# Fitting a Helical Minibinder to an Oily Surface

How do you cover a long stretch of oily side chains, with histidines and other polar groups scattered among them? This site on the DUF6532 domain-containing protein of *Hydnum rufescens* UP504 poses that problem for a 68-residue binder of two helices. All structures and outcomes here come from a model's assessment of the interface, not from measurement.

The target: MSMKKMCMQAYWRKHEDPHIWLVIKCAIHGFHFLMLTWDIFGNQTVMCKHANVAFETAFKDSGIECFKVAPAMVNMLFKLISSFCSKFKEFSQVHVLILYNFATLETPEEISAVVQAALFEENFSFHTHDITKKTQKQATTANAFIDALMPMPPKVIAFTLTVIQNVLERWQTGLCVDIGLFADKYHPHYQGHLKWIKSWGKSTPVNGERSALN

The starting binder: MKIIDEDEEEIESLIKIIDNLQEFVKKISTSSEPSSGQKRFLAGLQLVLTFLKSFFQIFLSIIREIKR

Here is the predicted structure of the unmutated complex.
Amino acid sequence: MSMKKMCMQAYWRKHEDPHIWLVIKCAIHGFHFLMLTWDIFGNQTVMCKHANVAFETAFKDSGIECFKVAPAMVNMLFKLISSFCSKFKEFSQVHVLILYNFATLETPEEISAVVQAALFEENFSFHTHDITKKTQKQATTANAFIDALMPMPPKVIAFTLTVIQNVLERWQTGLCVDIGLFADKYHPHYQGHLKWIKSWGKSTPVNGERSALN
Amino acid sequence: MKIIDEDEEEIESLIKIIDNLQEFVKKISTSSEPSSGQKRFLAGLQLVLTFLKSFFQIFLSIIREIKR
Repeated sequence: MSMKKMCMQAYWRKHEDPHIWLVIKCAIHGFHFLMLTWDIFGNQTVMCKHANVAFETAFKDSGIECFKVAPAMVNMLFKLISSFCSKFKEFSQVHVLILYNFATLETPEEISAVVQAALFEENFSFHTHDITKKTQKQATTANAFIDALMPMPPKVIAFTLTVIQNVLERWQTGLCVDIGLFADKYHPHYQGHLKWIKSWGKSTPVNGERSALN
Repeated sequence: MKIIDEDEEEIESLIKIIDNLQEFVKKISTSSEPSSGQKRFLAGLQLVLTFLKSFFQIFLSIIREIKR
């Protein structure tokens, strides 16, 4: 991350006018916000669209003439999203080791058993229990937790569940295997999670009116 | 910069919500005798909260770096 941040600053410094550089910072932030909260699995066409929107918005808001976003600049923005995903996956890997207490397991077979149990019917998530508890009177506490999560962007929650699944699958044999977060493999899981999370607001009319980050 | 500051404050607020939920889950897990179904629900929720917090902490660090 830090080396890539330094390289990006070098690439953007040709606009060393402080006012233009500030507008570029706002545009970079706007791009990150859009991608990370709306389209984290977006293809290159979606990413190019968001990059141009973010730059046009930032320049318009500042009253400075917008320049066209060059392909090299768009490619650098893509690398930022890739770096975020890699860092999040690495951090999540550390948390899987801690939460499942892998250090106390003596064999790959013991680790594999824990991981396979967690992956079975998505037991690593509260997804199945939430559906069941919505139909039961004793689900009141579970619904209170779901309501407290409602301010979270649904797409971020869905992506988080997808990353957890990817990280667990790396250990499915009990030995860590680097498995990429490939869109064609994980996008269907993401969409399933997203569909479930979006249903939270519709089952409670008051909460359904408060979902702002879709 | 005002939009960046507003987004930073929103992300900090989301992290605070996650912190509060994590504390509540720990209190329920240690001070009551939950059923096996409740244990799985709480474990899954705790896992999701931990990963979700990491997402926003990384995002927050990027926002602060862009501001610098």

Each round makes one swap in the template, the best binder so far. Only a swap predicted to help is carried forward.

## Round 1: F51L

The binder's F51, on helix 2, sits among the target's F88, S92, H95, V96, T160 and I164. What happens when leucine replaces the ring?

The swap is predicted to be helpful, and it enters the template. L51 keeps most of these target neighbors, giving up V96 and gaining F91. A smaller, still hydrophobic side chain probably fits more comfortably between the target's helices.

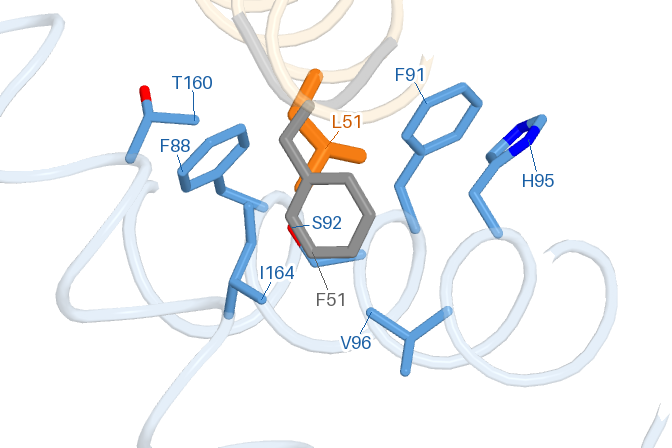
F51L, with the old side chain in gray, the new in orange, and target residues including F88, F91 and I164 in blue. Only one of the repeated predictions is pictured each time, with dashes for its possible hydrogen bonds; the text goes by what most predictions agree on, which may be fewer bonds.

## Round 2: L52F

Next door, the binder's L52 rests against the target's V156 and I157. How does the opposite exchange, leucine to phenylalanine, fare here?

It is predicted to be very harmful, so L52 stays. The ring reaches the target's L149, M152 and T160 and keeps I157, while the binder's I17 loses the target's M152. The extra bulk may crowd this region, so touching more need not mean fitting better.

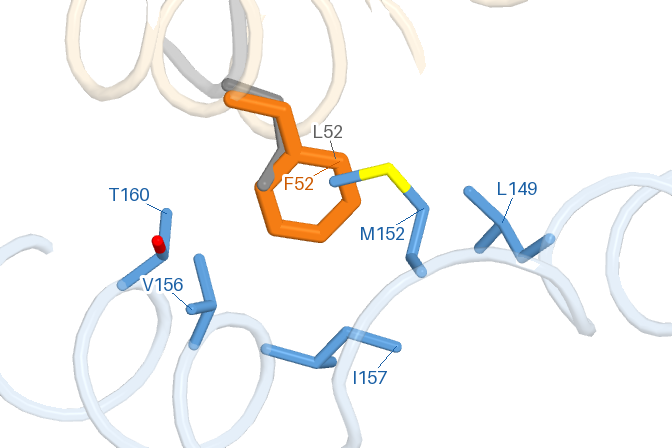
L52F among the target's L149, M152, V156, I157 and T160.

## Round 3: L45G

The binder's L45 lies against the target's F126 and F145. What follows if its side chain is removed?

Glycine is predicted to be harmful, and the template keeps leucine. G45 only grazes those rings. The likely cost is lost hydrophobic burial, perhaps compounded by glycine's tendency to loosen a helix.

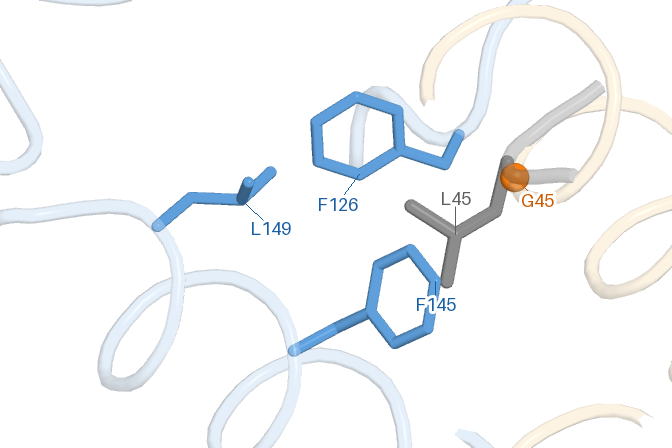
L45G beside the target's F126, F145 and L149.

## Round 4: L52E

What if the binder's L52, beside the target's oily V156 and I157, becomes a negatively charged glutamate?

The change is predicted to be harmless, but without a gain it is left behind. E52 touches the same target residues. Its methylene groups may stand in for leucine, without the bulk of an aromatic ring.

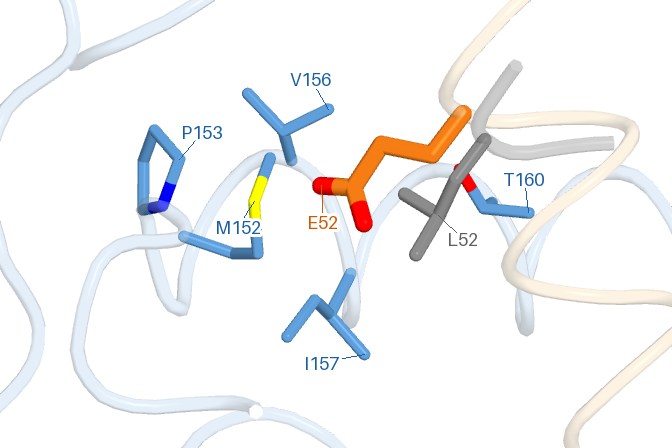
L52E near the target's V156, I157 and T160.

## Round 5: G44W

The binder's G44 scarcely reaches the target's F124 and F126. What does tryptophan, the largest side chain, do in its place?

Tryptophan is predicted to make no real difference, and G44 remains. W44 meets the target's L99, F124 and H129, while the binder's F41 exchanges the target's F126 for H129. Gains and losses may cancel.

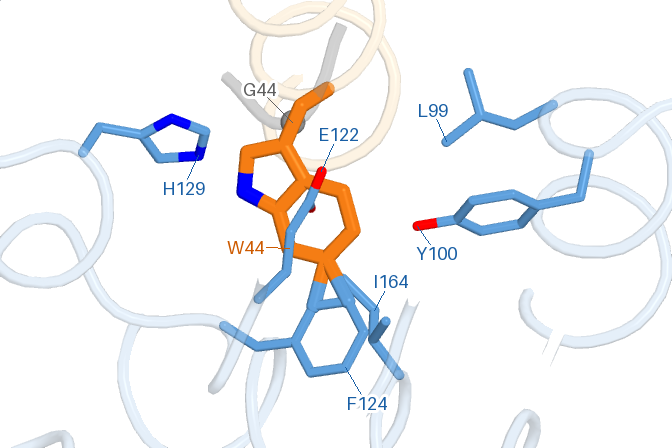
G44W with target residues including L99, F124 and H129.

## Round 6: I4L

Early in helix 1, the binder's I4 leans on the target's C26 and H29. Does it matter where this side chain branches?

Leucine is predicted to be harmless, leaving the template unchanged. L4 keeps the same partners, which suggests that either hydrophobic shape serves.

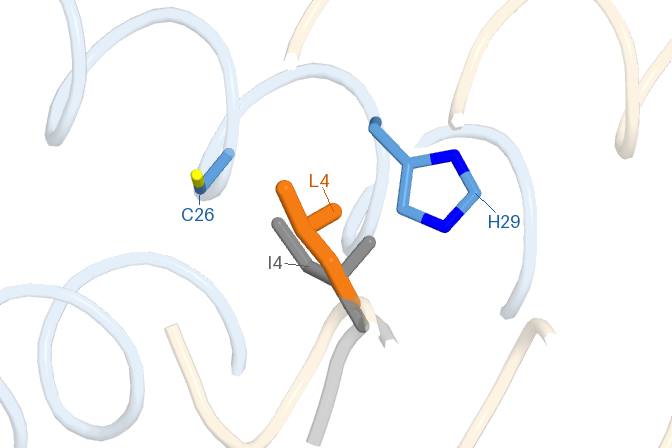
I4L against the target's C26 and H29.

## Round 7: R40D

The binder's R40, on helix 2, only brushes the target's N123 and D130. What comes of reversing its charge?

The predicted effect is neutral, so arginine stays. D40 settles against the target's H129. Any attraction between the arginine and the target's D130 apparently contributes little.

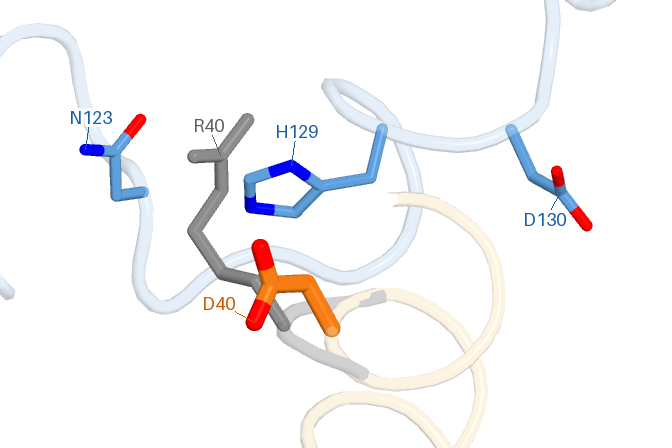
R40D near the target's N123, H129 and D130.

## Round 8: I17L

On helix 1, the binder's I17 covers the target's P151 and M152. How does leucine, generally a better helix former, compare?

This swap is predicted to be harmless and is not adopted. L17 covers the same patch, and probably buries it about as well as isoleucine does.

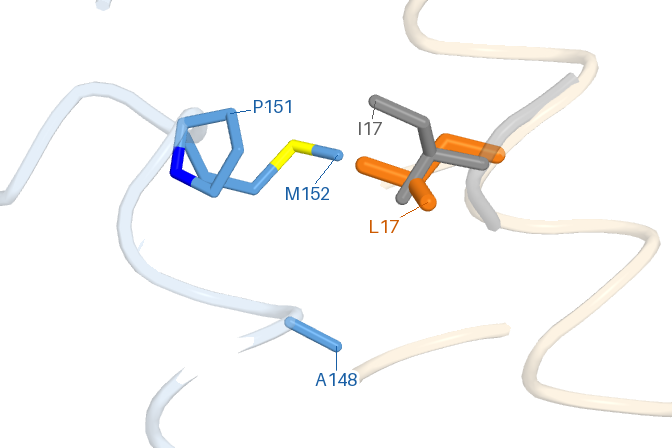
I17L beside the target's A148, P151 and M152.

## Round 9: R40Q

Return to the binder's R40 and its faint contact with the target's N123 and D130. What does an uncharged glutamine bring?

No appreciable change is predicted, and the template stands. Q40 touches the target's H129 and forms a hydrogen bond with it. At the edge of an interface, such a bond may merely replace one made with water.

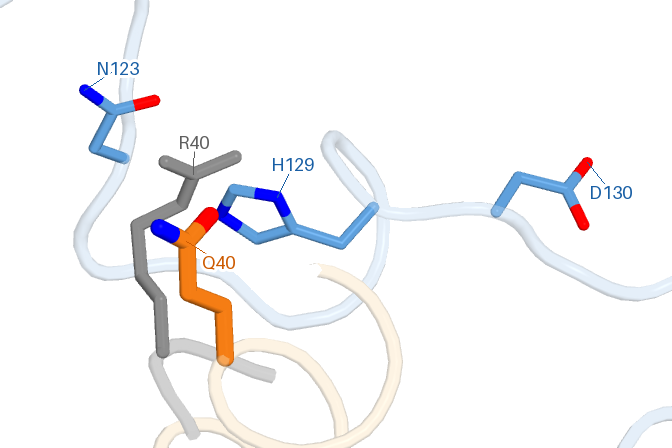
R40Q with the target's N123, H129 and D130.

## Round 10: I4D

Suppose the binder's I4, against the target's C26 and H29, becomes a short, charged aspartate. How does the interface respond?

Aspartate is predicted to be harmful, so I4 is retained. D4 makes no lasting contact with the target. Since leucine is tolerated here, the likely requirement is enough nonpolar surface to hold this end of helix 1 down.

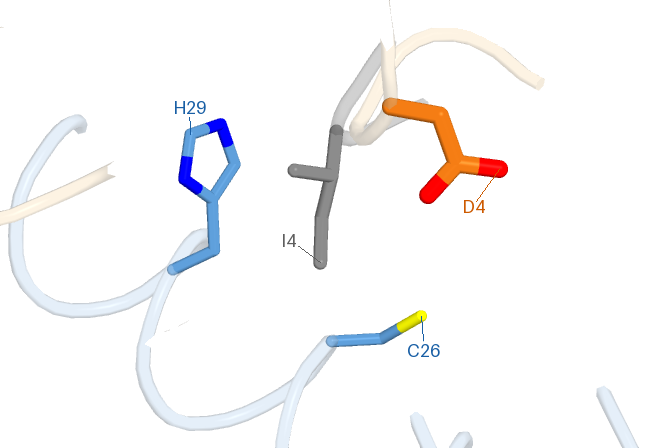
I4D with the target's C26 and H29.

## Round 11: L52S

The binder's L52 still contacts the target's V156 and I157. Where does a small, polar serine leave the design?

Serine is predicted to be harmless, though no better, and L52 stays. S52 gives up those contacts but hydrogen-bonds to the target's T160. With leucine, glutamate and serine all acceptable and phenylalanine costly, this position seems more sensitive to bulk than to polarity.

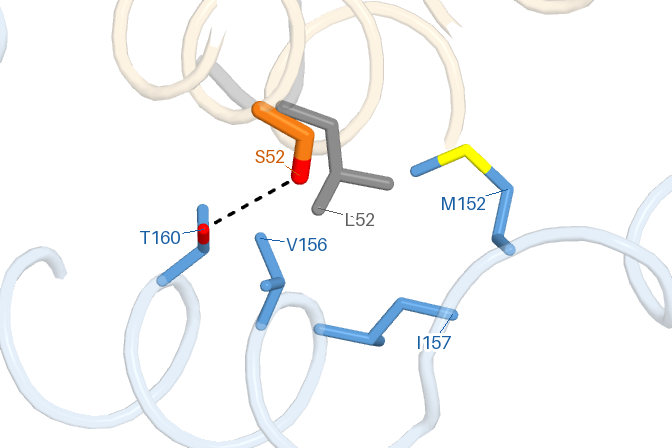
L52S near the target's M152, V156, I157 and T160.

## Round 12: D7L

The binder's D7 hydrogen-bonds to the target's H29 and lies against that residue and the target's F33. What happens when leucine takes its place beside these rings?

The swap is predicted to be strongly harmful and is discarded. The binder shifts on the target, with L7 touching the target's H32 instead, and the binder's I4 losing the target's C26 and H29. Aspartate's directional hydrogen bond probably helps keep helix 1 in register, and a leucine side chain cannot supply it.

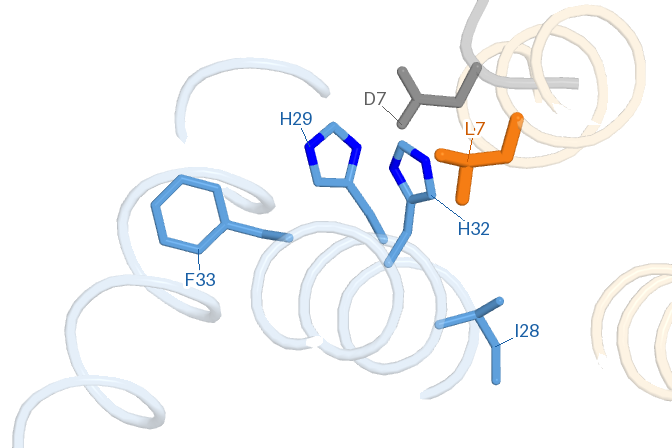
D7L among the target's I28, H29, H32 and F33.

## Round 13: G44K

The binder's G44 makes only glancing contact with the target's F124 and F126. What does a long, flexible lysine do here?

Lysine is predicted to be helpful, and it joins F51L in the template. K44 lies along those rings and hydrogen-bonds to the backbone of the target's N123 and S125. A hydrocarbon stem with an amino tip seems to suit this mixed loop. Tryptophan brings no gain here, so filling space alone is an unlikely explanation.

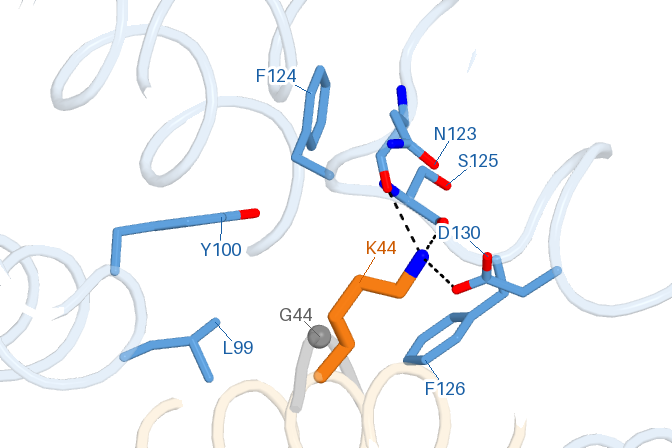
G44K with target residues including N123, F124, S125 and F126.

## Round 14: F55A

In the new template, the binder's F55 is surrounded by the target's L36, I40, F84, F88, V156 and F159. What results from trimming it to alanine?

The trim is predicted to be harmful, so F55 stays. A55 reaches only the target's F88, and the binder's I62 loses the target's F84. A methyl group probably leaves this hydrophobic pocket underfilled.

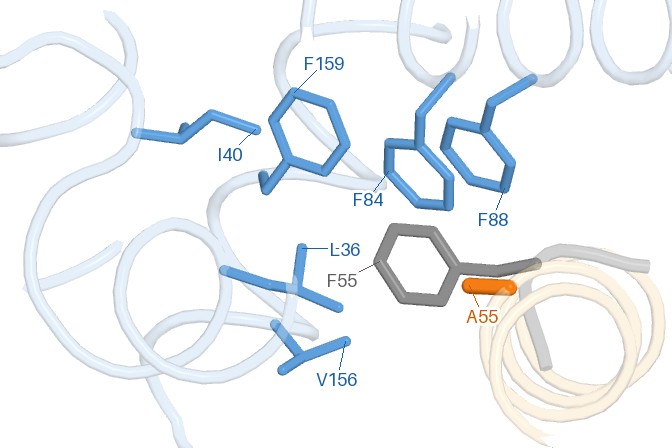
F55A amid the target's L36, I40, F84, F88, V156 and F159.

## Round 15: I17H

The binder's I17 now touches just the target's M152. How does a polar histidine ring fare there?

Histidine is predicted to be harmless, with no advantage to carry forward. H17 contacts the target's P151 and M152 and hydrogen-bonds to the backbone of the target's A148. That bond may only repay the cost of drawing a polar group out of water.

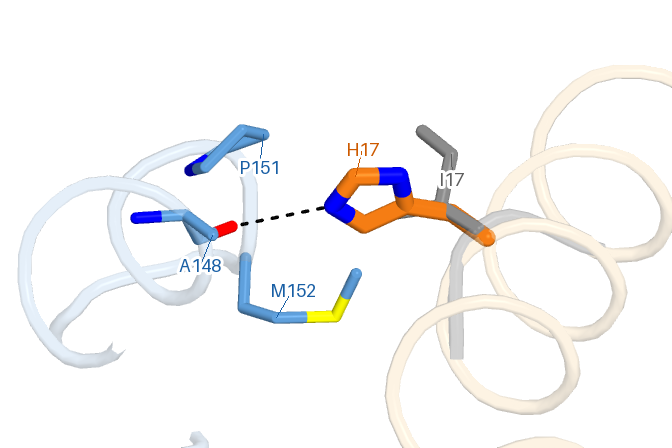
I17H beside the target's A148, P151 and M152.

## F51L/G44K and what this target wants

The best design overall is F51L/G44K, which is predicted to bind better than the starting design and has a confidently modelled interface.

Its sequence: MKIIDEDEEEIESLIKIIDNLQEFVKKISTSSEPSSGQKRFLAKLQLVLTLLKSFFQIFLSIIREIKR

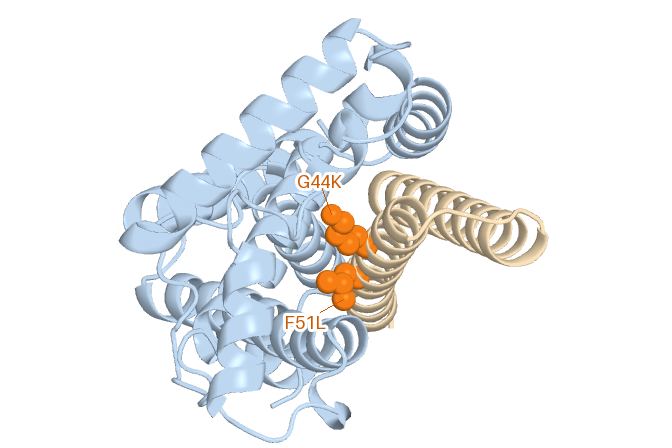
The whole final complex, with the target in pale blue, the binder in pale orange and the F51L/G44K side chains as orange spheres.

The predictions favor a hydrophobic face on binder helix 2, sized position by position. Leucine at 45 covers the target's F126 and F145, leucine does better than phenylalanine at 51, and phenylalanine at 55 fills the pocket around the target's F84 and F88. On helix 1, position 4 suits isoleucine or leucine.

They also favor well-placed polar groups: aspartate at binder position 7, bonded to the target's H29, and lysine at 44, reaching the backbone of the target's N123 and S125. New hydrogen bonds from binder positions 17, 40 and 52 bring no predicted gain, though each accepts varied side chains.

What the predictions warn against most is phenylalanine's bulk at binder position 52 and trading the aspartate at 7 for leucine, followed by stripping the side chains at 45 or 55 and placing a short, charged residue at 4.